# Fitting a nanobody to an XRE family regulator

The site on this XRE family transcriptional regulator from Micrococcales posed a problem of mixed chemistry. Its helices and loops placed aromatic and aliphatic groups beside arginines and small polar side chains, so a binder had to cover nonpolar surface without stranding charges or hydrogen-bonding groups. All structures and binding outcomes described here were computed, not measured.

Target sequence, possibly a single domain: MATTVRHDQRPGLRAHEDSIRLPFSELVSQLRDILGVRVVAYIGGVKSARSVSTWAEGASKPSEADQQRLRDAFYAAALLRESYDATTVQSWFRGMNPALNDEAPAQVLREGDQMKAARDVITAAKSFAHIG

Starting nanobody: QVQLVESGGGLVQAGGSLRLSCTASGYTGIFHAMAWYRQAPGKERELVAAISSGGATNYADSVKGRFTISRDNTKNTVSLQMDSLKPEDTAVYYCNAQKEEEDGFFLKHFWGQGTQVTVSS

Predicted structure:
């Protein structure tokens, strides 16, 4: 049995690595634990908790574009979770944000140009978390 | 029209205490969350503490163990007890309240005008 030694990491580094490397189903499961099923469904472009459950179970996948939106959401959510409880992170995703032209982060990720939306939301999250 | 009014700021020596209070008017429901933010000269506004409608709290690392947030949902009041104050806590402190929109999903933020806290050495 091998035990992996965990290293101290720069703030946000683990969140970034996990956003890239986690299997999609596990990413969705962890994201749902932070943001709740409603926010995950919104970003993923579905109305039903069932769709989110089937993603988390590995029984289905959304489009590649929606998978990437959820990975970007995970990066932002996980780095915020280093400093804030899940309820605060969930409220941040749902709330109008002056740094995002008064749009909610979830709305920006759902509706925005994908690369710009990801960059803007992740930058706003780093500022909110005071990474450094 | 929702309005937030802060009180309790002032000048205090390092090691002292202050209690900030903020009362919301113009809304009879329960806010989704209430919070305190602060902004020091030349710095960006930062979250100090937040409290959900159910009482769950979150604090900035720099204030944990020294500050306590509480709320009274019947009066729509949020308070921040600040103990063991340091010069680094000098800032304008802003009250924030988050109201759930009609769709039950998006949140609207309301802000007070701010109250100055100055901690002298």
């Amino acid at each position: 049995m091998a035990t992996t030694v965990r290293h101290d990491q720069r703030p946000g580094l683990r969140a970034h690595e996990d956003s890239i490397r986690l299997p999609f189903s596990e990413l969705v499961s962890q994201l749902r634990d932070i943001l709740g099923v409603r926010v995950v469904a919104y970003i993923g472009g579905v109305k039903s908790a069932r769709s989110v459950s089937t993603w988390a179970e590995g029984a289905s996948k959304p489009s590649e574009a929606d998978q990437q939106r959820l990975r970007d959401a995970f990066y932002a959510a996980a780095l915020l979770r280093e400093s804030y409880d899940a309820t605060t992170v969930q409220s941040w995703f749902r709330g109008m944000n002056p740094a995002l032209n008064d749009e909610a982060p979830a709305q920006v990720l759902r509706e925005g140009d994908q690369m710009k939306a990801a960059r803007d939301v992740i930058t706003a999250a780093k500022s909110f978390a005071h990474i450094g | 029209q929702v309005q937030l009014v802060e009180s309790g700021g002032g000048l205090v020596q390092a090691g002292g205490s202050l209690r900030l209070s903020c009362t919301a008017s113009g809304y009879t429901g329960i806010f989704h969350a209430m919070a305190w933010y602060r902004q020091a000269p030349g710095k960006e506004r930062e979250l100090v503490a937040a409290i959900s409608s159910g009482g769950a709290t979150n604090y900035a690392d720099s204030v944990k163990g020294r500050f306590t947030i509480s709320r009274d949902n019947t009066k729509n009041t949020v308070s921040l007890q600040m103990d063991s104050l340091k010069p680094e806590d000098t800032a304008v402190y802003y009250c924030n309240a988050q109201k759930e929109e009609e769709d039950g999903f998006f949140l609207k933020h309301f802000w007070g005008q701010g109250t100055q806290v100055t901690v002298s050495s």

Residues are numbered sequentially along each chain, without an antibody numbering scheme. Each round altered the incumbent, the best nanobody so far, and was judged against it.

## Round 1: S52E/Y59D/F105Y

Incorporating S52E/Y59D/F105Y was predicted to reduce affinity sharply. In CDR2, S52 and Y59 had only grazed target T87 and S83, respectively. In CDR3, F105 had packed against target R38, V39, Y42 and R94, its backbone hydrogen-bonding to R94. The variant could not be placed reliably, leaving the new charges and hydroxyl all suspect.

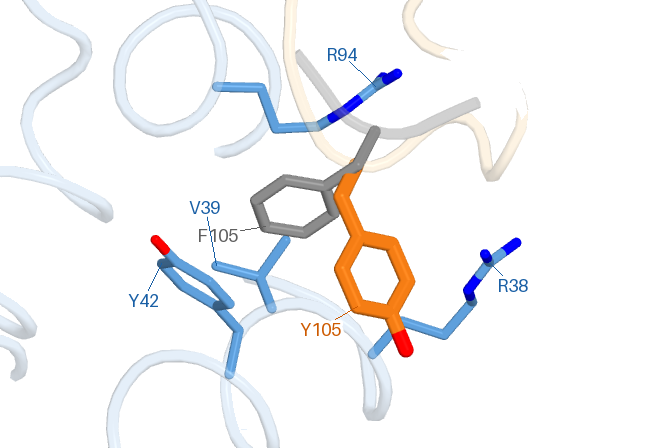
F105Y beside target R38, V39, Y42 and R94, with the old side chain gray, the new one orange and target residues blue. Each close-up shows one of several predicted models, with close polar atoms joined by dashes; the discussion ignores those that don't recur across predictions.

## Round 2: L107F

With L107F swapped in, the nanobody ended up a much weaker predicted binder. L107 had rested on target S91 and R94 while pairing backbone to backbone with R94 and M96. No dependable complex emerged; the larger ring may have disrupted that close approach.

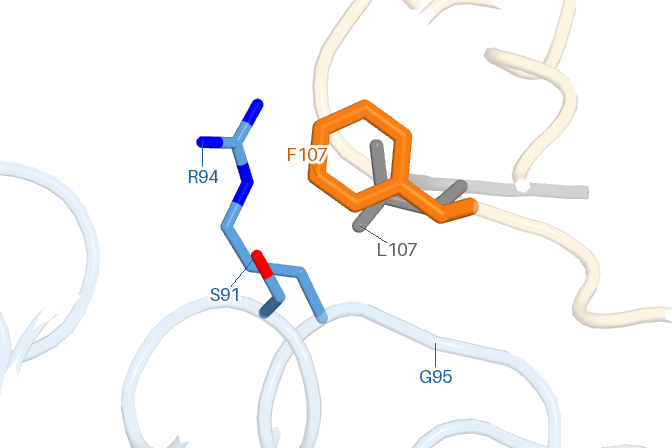
L107F with target S91, R94 and G95.

## Round 3: D103G/G104N/F105D

When introduced into CDR3, D103G/G104N/F105D severely impaired modelled binding. D103 had merely brushed target R38, but the G104 backbone had hydrogen-bonded to target R38 and R94. The variant's position was uncertain. Losing glycine's flexibility or replacing the F105 ring with a charge could each have contributed.

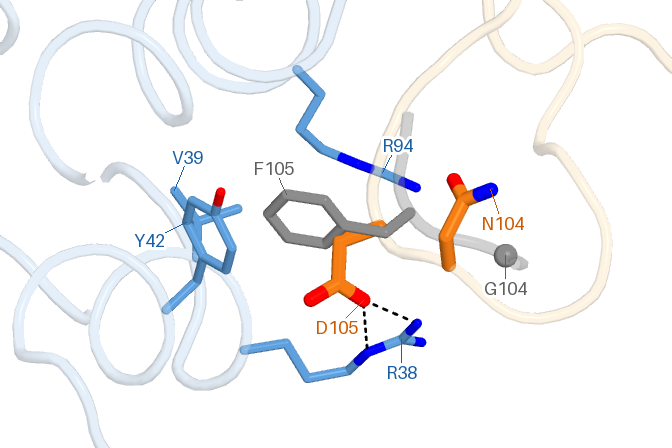
G104N and F105D near target R38, V39, Y42 and R94.

## Round 4: H32N/N58L/F106H

H32N/N58L/F106H sent predicted binding far below the incumbent's. H32 in CDR1 had hydrogen-bonded to target S91, N58 in CDR2 had lain against target Y84 and D85, and F106 had covered target Y42, A104 and Q107. With separate patches altered and no trustworthy structure, the cause remained open.

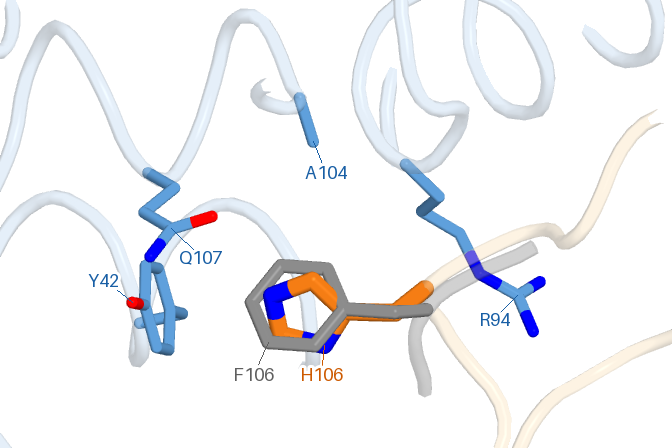
F106H, laid onto the earlier design's pose, with target Y42, R94, A104 and Q107.

## Round 5: H32K/T57Q/F106A

Incorporating H32K/T57Q/F106A was expected to lower affinity greatly. T57 had scarcely reached target D85, so removing the F106 ring or the H32 hydrogen-bonding partner of target S91 seemed likelier causes. No convincing arrangement was found to check either idea.

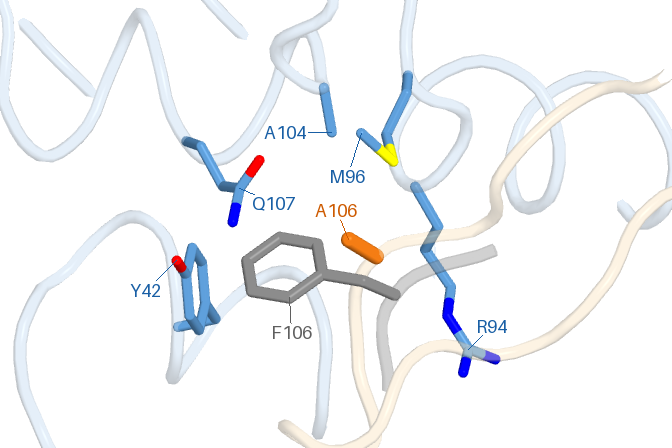
F106A among target Y42, R94, M96, A104 and Q107.

## Round 6: F105Y

Swapping in F105Y alone gave a plainly weaker predicted binder, with no well-defined placement. A single added hydroxyl was thus unfavorable, perhaps because the space around target V39 and Y42 offered it neither room nor a polar partner.

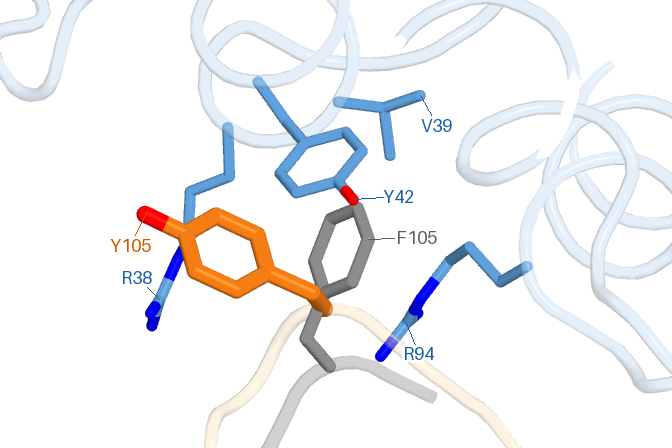
F105Y against target R38, V39, Y42 and R94.

## Round 7: F105L

F105L had little effect on modelled binding, and the incumbent stayed. Leucine retained the packing on target R38, V39 and Y42 and the backbone bond to R94. Binder F106 took over packing on R94, and the D103 backbone bonded to target R38. Position 105 apparently needed hydrophobic bulk more than aromaticity.

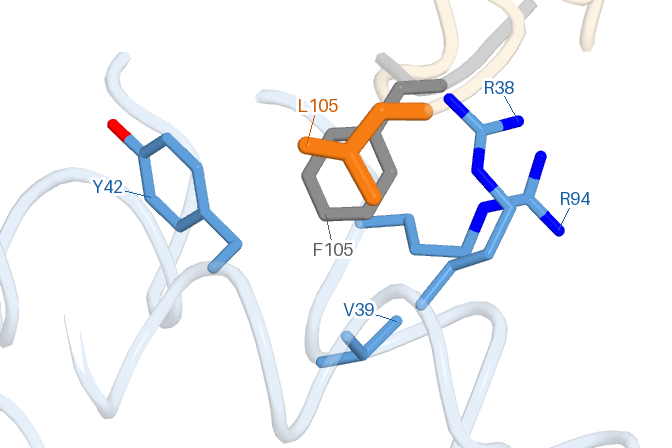
F105L with target R38, V39, Y42 and R94.

## Round 8: F105W

F105W drove predicted binding steeply down, and the complex could not be modelled with confidence. Since phenylalanine and leucine both fitted, the larger indole probably exceeded the available space.

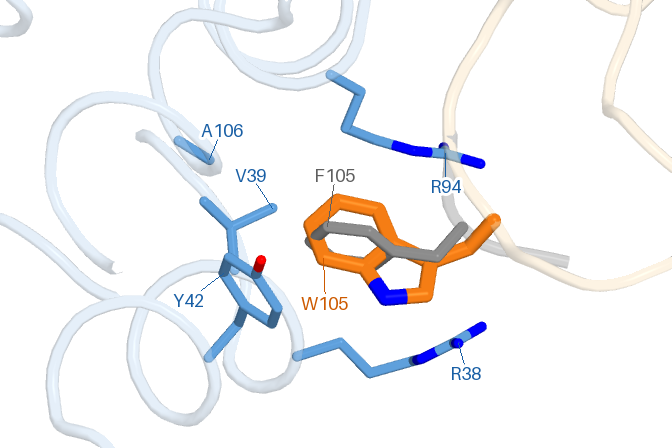
F105W beside target R38, V39, Y42, R94 and A106.

## Round 9: H32Y/A33L/Q98D

Incorporating H32Y/A33L/Q98D was predicted to boost affinity greatly, and this variant became the incumbent. Where H32 had bonded to target S91, Y32 packed on and hydrogen-bonded to target R94. L33 reached target T87, which alanine had not steadily touched. D98 turned glutamine's glancing contact with target S91 into a hydrogen bond.

Binder F105 and H109 also gained packing on target A106 and S91, respectively, while framework Y37 lost target F128. Fuller coverage of the helix bearing S91 plausibly helped, but no substitution could be credited individually.

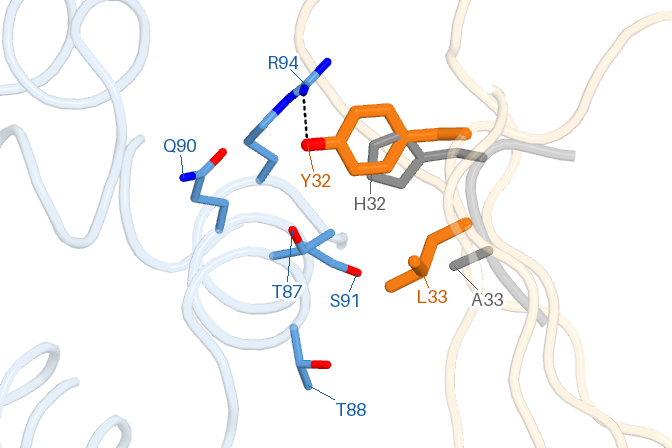
H32Y and A33L along target T87, T88, Q90, S91 and R94.

## Round 10: T57A

With T57A swapped in, predicted binding roughly matched that of the incumbent, which was retained. Neither residue held a steady target contact. Among several shifts elsewhere, binder Y32 traded its bond to target R94 for packing on T87 and S91, and binder L33 left T87, with no evident net benefit.

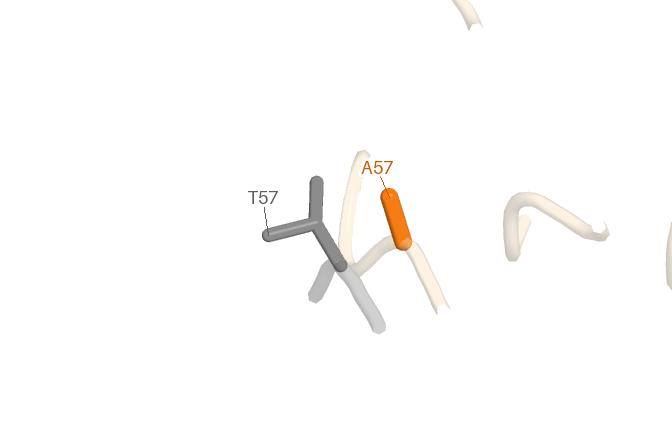
T57A, with no target residue close enough to be drawn.

## Round 11: G54D/A56S/H109Q

When introduced together, G54D/A56S/H109Q badly impaired modelled binding. Positions 54 and 56 made no lasting target contact before or after. H109 had packed on target S91 and G95, whereas glutamine only skimmed G95 and M96. Binder L33, R45 and E101 also lost their respective contacts with target T87, H130 and M96. Removing the flat imidazole may have loosened the interface, although changes in CDR2 shape could not be excluded.

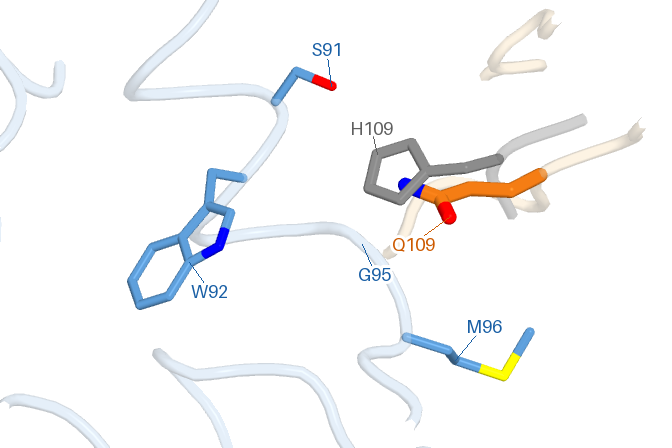
H109Q near target S91, W92, G95 and M96.

## Round 12: Y32T/F105Q/H109E

Y32T/F105Q/H109E left predicted binding far beneath the incumbent's, without a credible bound structure. Rings that had lain against target R94, V39 and G95, respectively, all gave way to polar side chains. Their combined loss probably sacrificed too much packing.

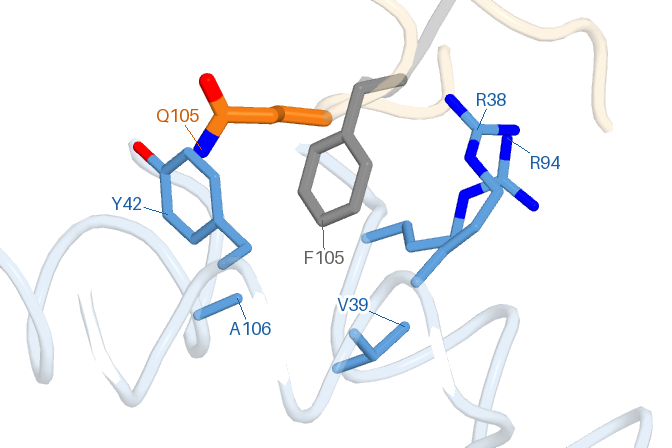
F105Q, laid onto the earlier design's pose, with target R38, V39, Y42, R94 and A106.

## Round 13: N58F

Incorporating N58F was predicted to raise affinity substantially, making this the new incumbent. Asparagine had touched and hydrogen-bonded to target D85; phenylalanine gave up that bond but spread across target S83, Y84 and D85. Broad packing apparently outweighed a polar interaction that water could replace. Meanwhile, binder Y32 moved from target R94 to pack on T87 and S91 and bond to Q90, and binder L33 lost its contact with T87.

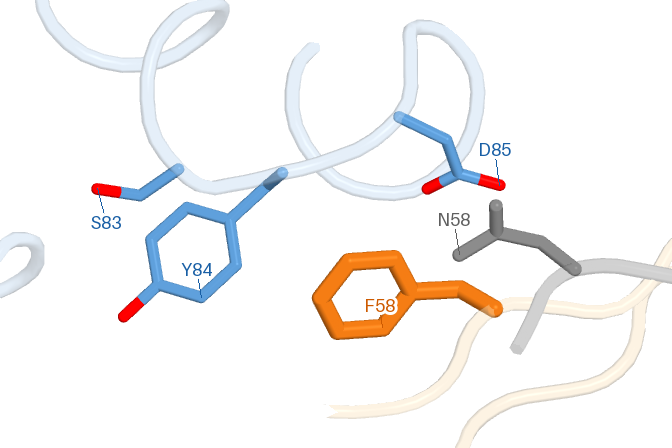
N58F beside target S83, Y84 and D85.

## Round 14: F105G

Swapping in F105G produced a far weaker predicted binder. The backbone bond to target R94 survived, but the residue's packing on target R38, V39, Y42, R94 and A106 vanished. Binder F106 leaned onto R94, as in round 7, yet this apparently could not compensate for an empty hydrophobic site.

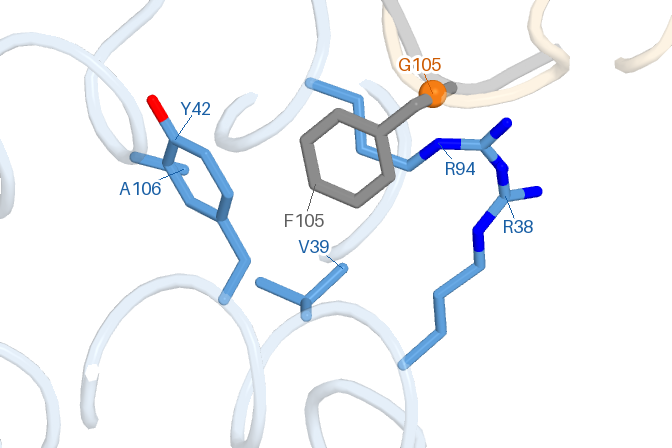
F105G with target R38, V39, Y42, R94 and A106.

## Round 15: G104T/F105Y/F106Y

G104T/F105Y/F106Y strongly impaired modelled binding, and no reliable placement resulted. Threonine branched a position whose backbone had bonded to target R38, while both rings adjoining target Y42 acquired hydroxyls. F105Y had already been unfavorable alone, so the other substitutions could not be judged.

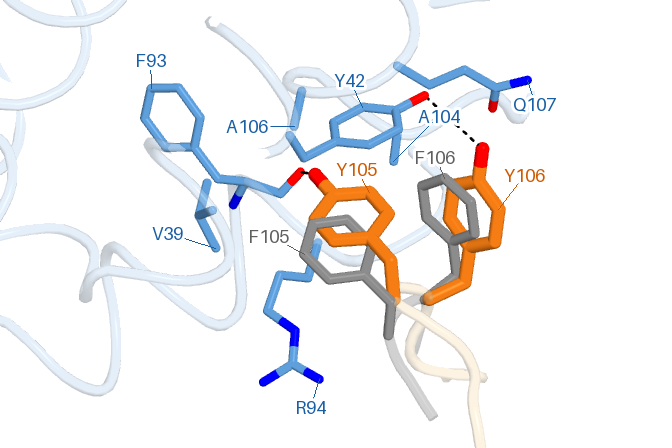
F105Y and F106Y among target V39, Y42, F93, R94, A104, A106 and Q107.

## Round 16: Y32K

Y32K brought predicted binding well down, a large loss. Tyrosine had packed on target T87 and S91 and bonded to Q90; lysine held no steady contact. Binder L33 regained target T87 and E44 packed on target H130, but binder F58 lost target S83. A flexible cation near target R94 was probably a poor replacement for the ring.

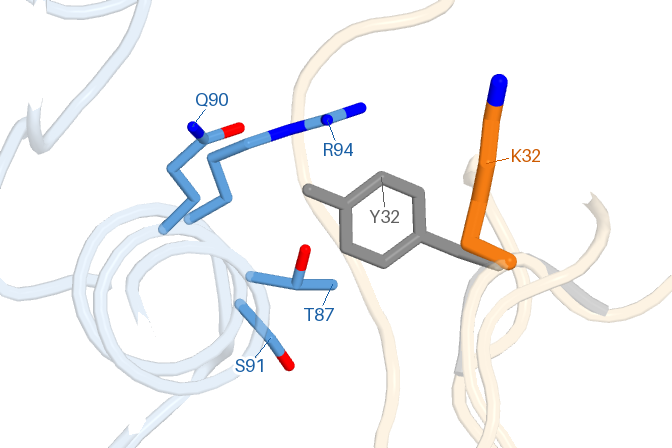
Y32K near target T87, Q90, S91 and R94.

## Round 17: F58Y/D98F/F105W

Incorporating F58Y/D98F/F105W was expected to reduce affinity drastically, and the binding geometry was unresolved. D98F removed the group that had bonded to target S91, and F105W repeated the enlargement from round 8. Those changes masked any effect of a hydroxyl on the ring beside target Y84.

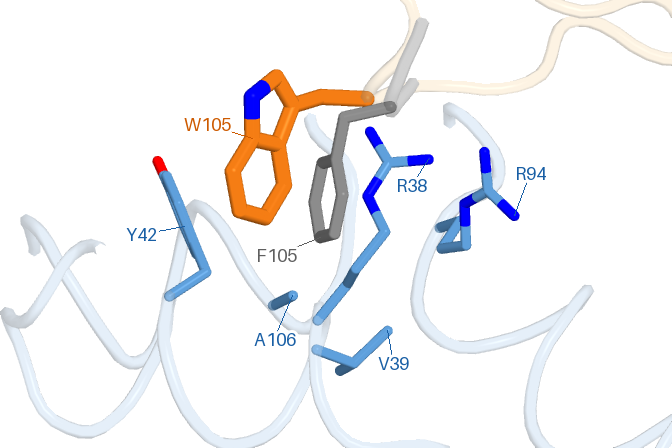
F105W against target R38, V39, Y42, R94 and A106.

## Round 18: Y32P

With Y32P swapped in, the nanobody became a much poorer predicted binder, lacking a dependable docked structure. Proline could not supply tyrosine's reach or its hydrogen bond to target Q90, and it may also have distorted CDR1.

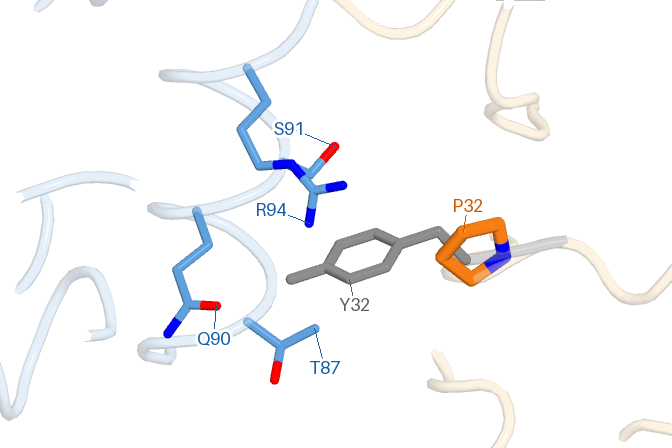
Y32P, laid onto the earlier design's pose, with target T87, Q90, S91 and R94.

## What the target favored

The best design came from round 13 and carried H32Y/A33L/N58F/Q98D. It had a confidently modelled interface and far better predicted binding than the starting nanobody.

Final sequence: QVQLVESGGGLVQAGGSLRLSCTASGYTGIFYLMAWYRQAPGKERELVAAISSGGATFYADSVKGRFTISRDNTKNTVSLQMDSLKPEDTAVYYCNADKEEEDGFFLKHFWGQGTQVTVSS

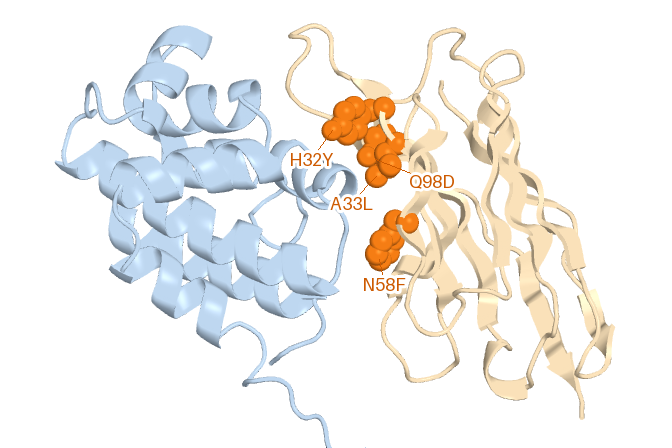
The final complex, with the target pale blue, the binder pale orange and side chains differing from the start as orange spheres.

The predictions favored a hydrophobic CDR3 core held by backbone hydrogen bonds. Binder position 105 needed phenylalanine or leucine against target R38, V39 and Y42. L107 paired with the target backbone at R94 and M96. G104, F106 and H109 also lined the interface, though they were changed only in combinations.

Around this core, the predictions favored broad rings: binder F58 over target S83, Y84 and D85, and binder Y32 against target T87, Q90 and S91. Binder D98 hydrogen-bonded to target S91 and E100 formed a salt bridge with target R94, although neither was tested alone. Framework Y37, E44 and L47 met target F128, H130 and Y84, respectively.

The clearest substitutions to avoid, by prediction, were glycine, tyrosine or tryptophan at binder position 105, phenylalanine at 107, and lysine or proline at 32. Extra bulk appeared useful beside target Y84, whereas the CDR3 core demanded a close match in size and polarity.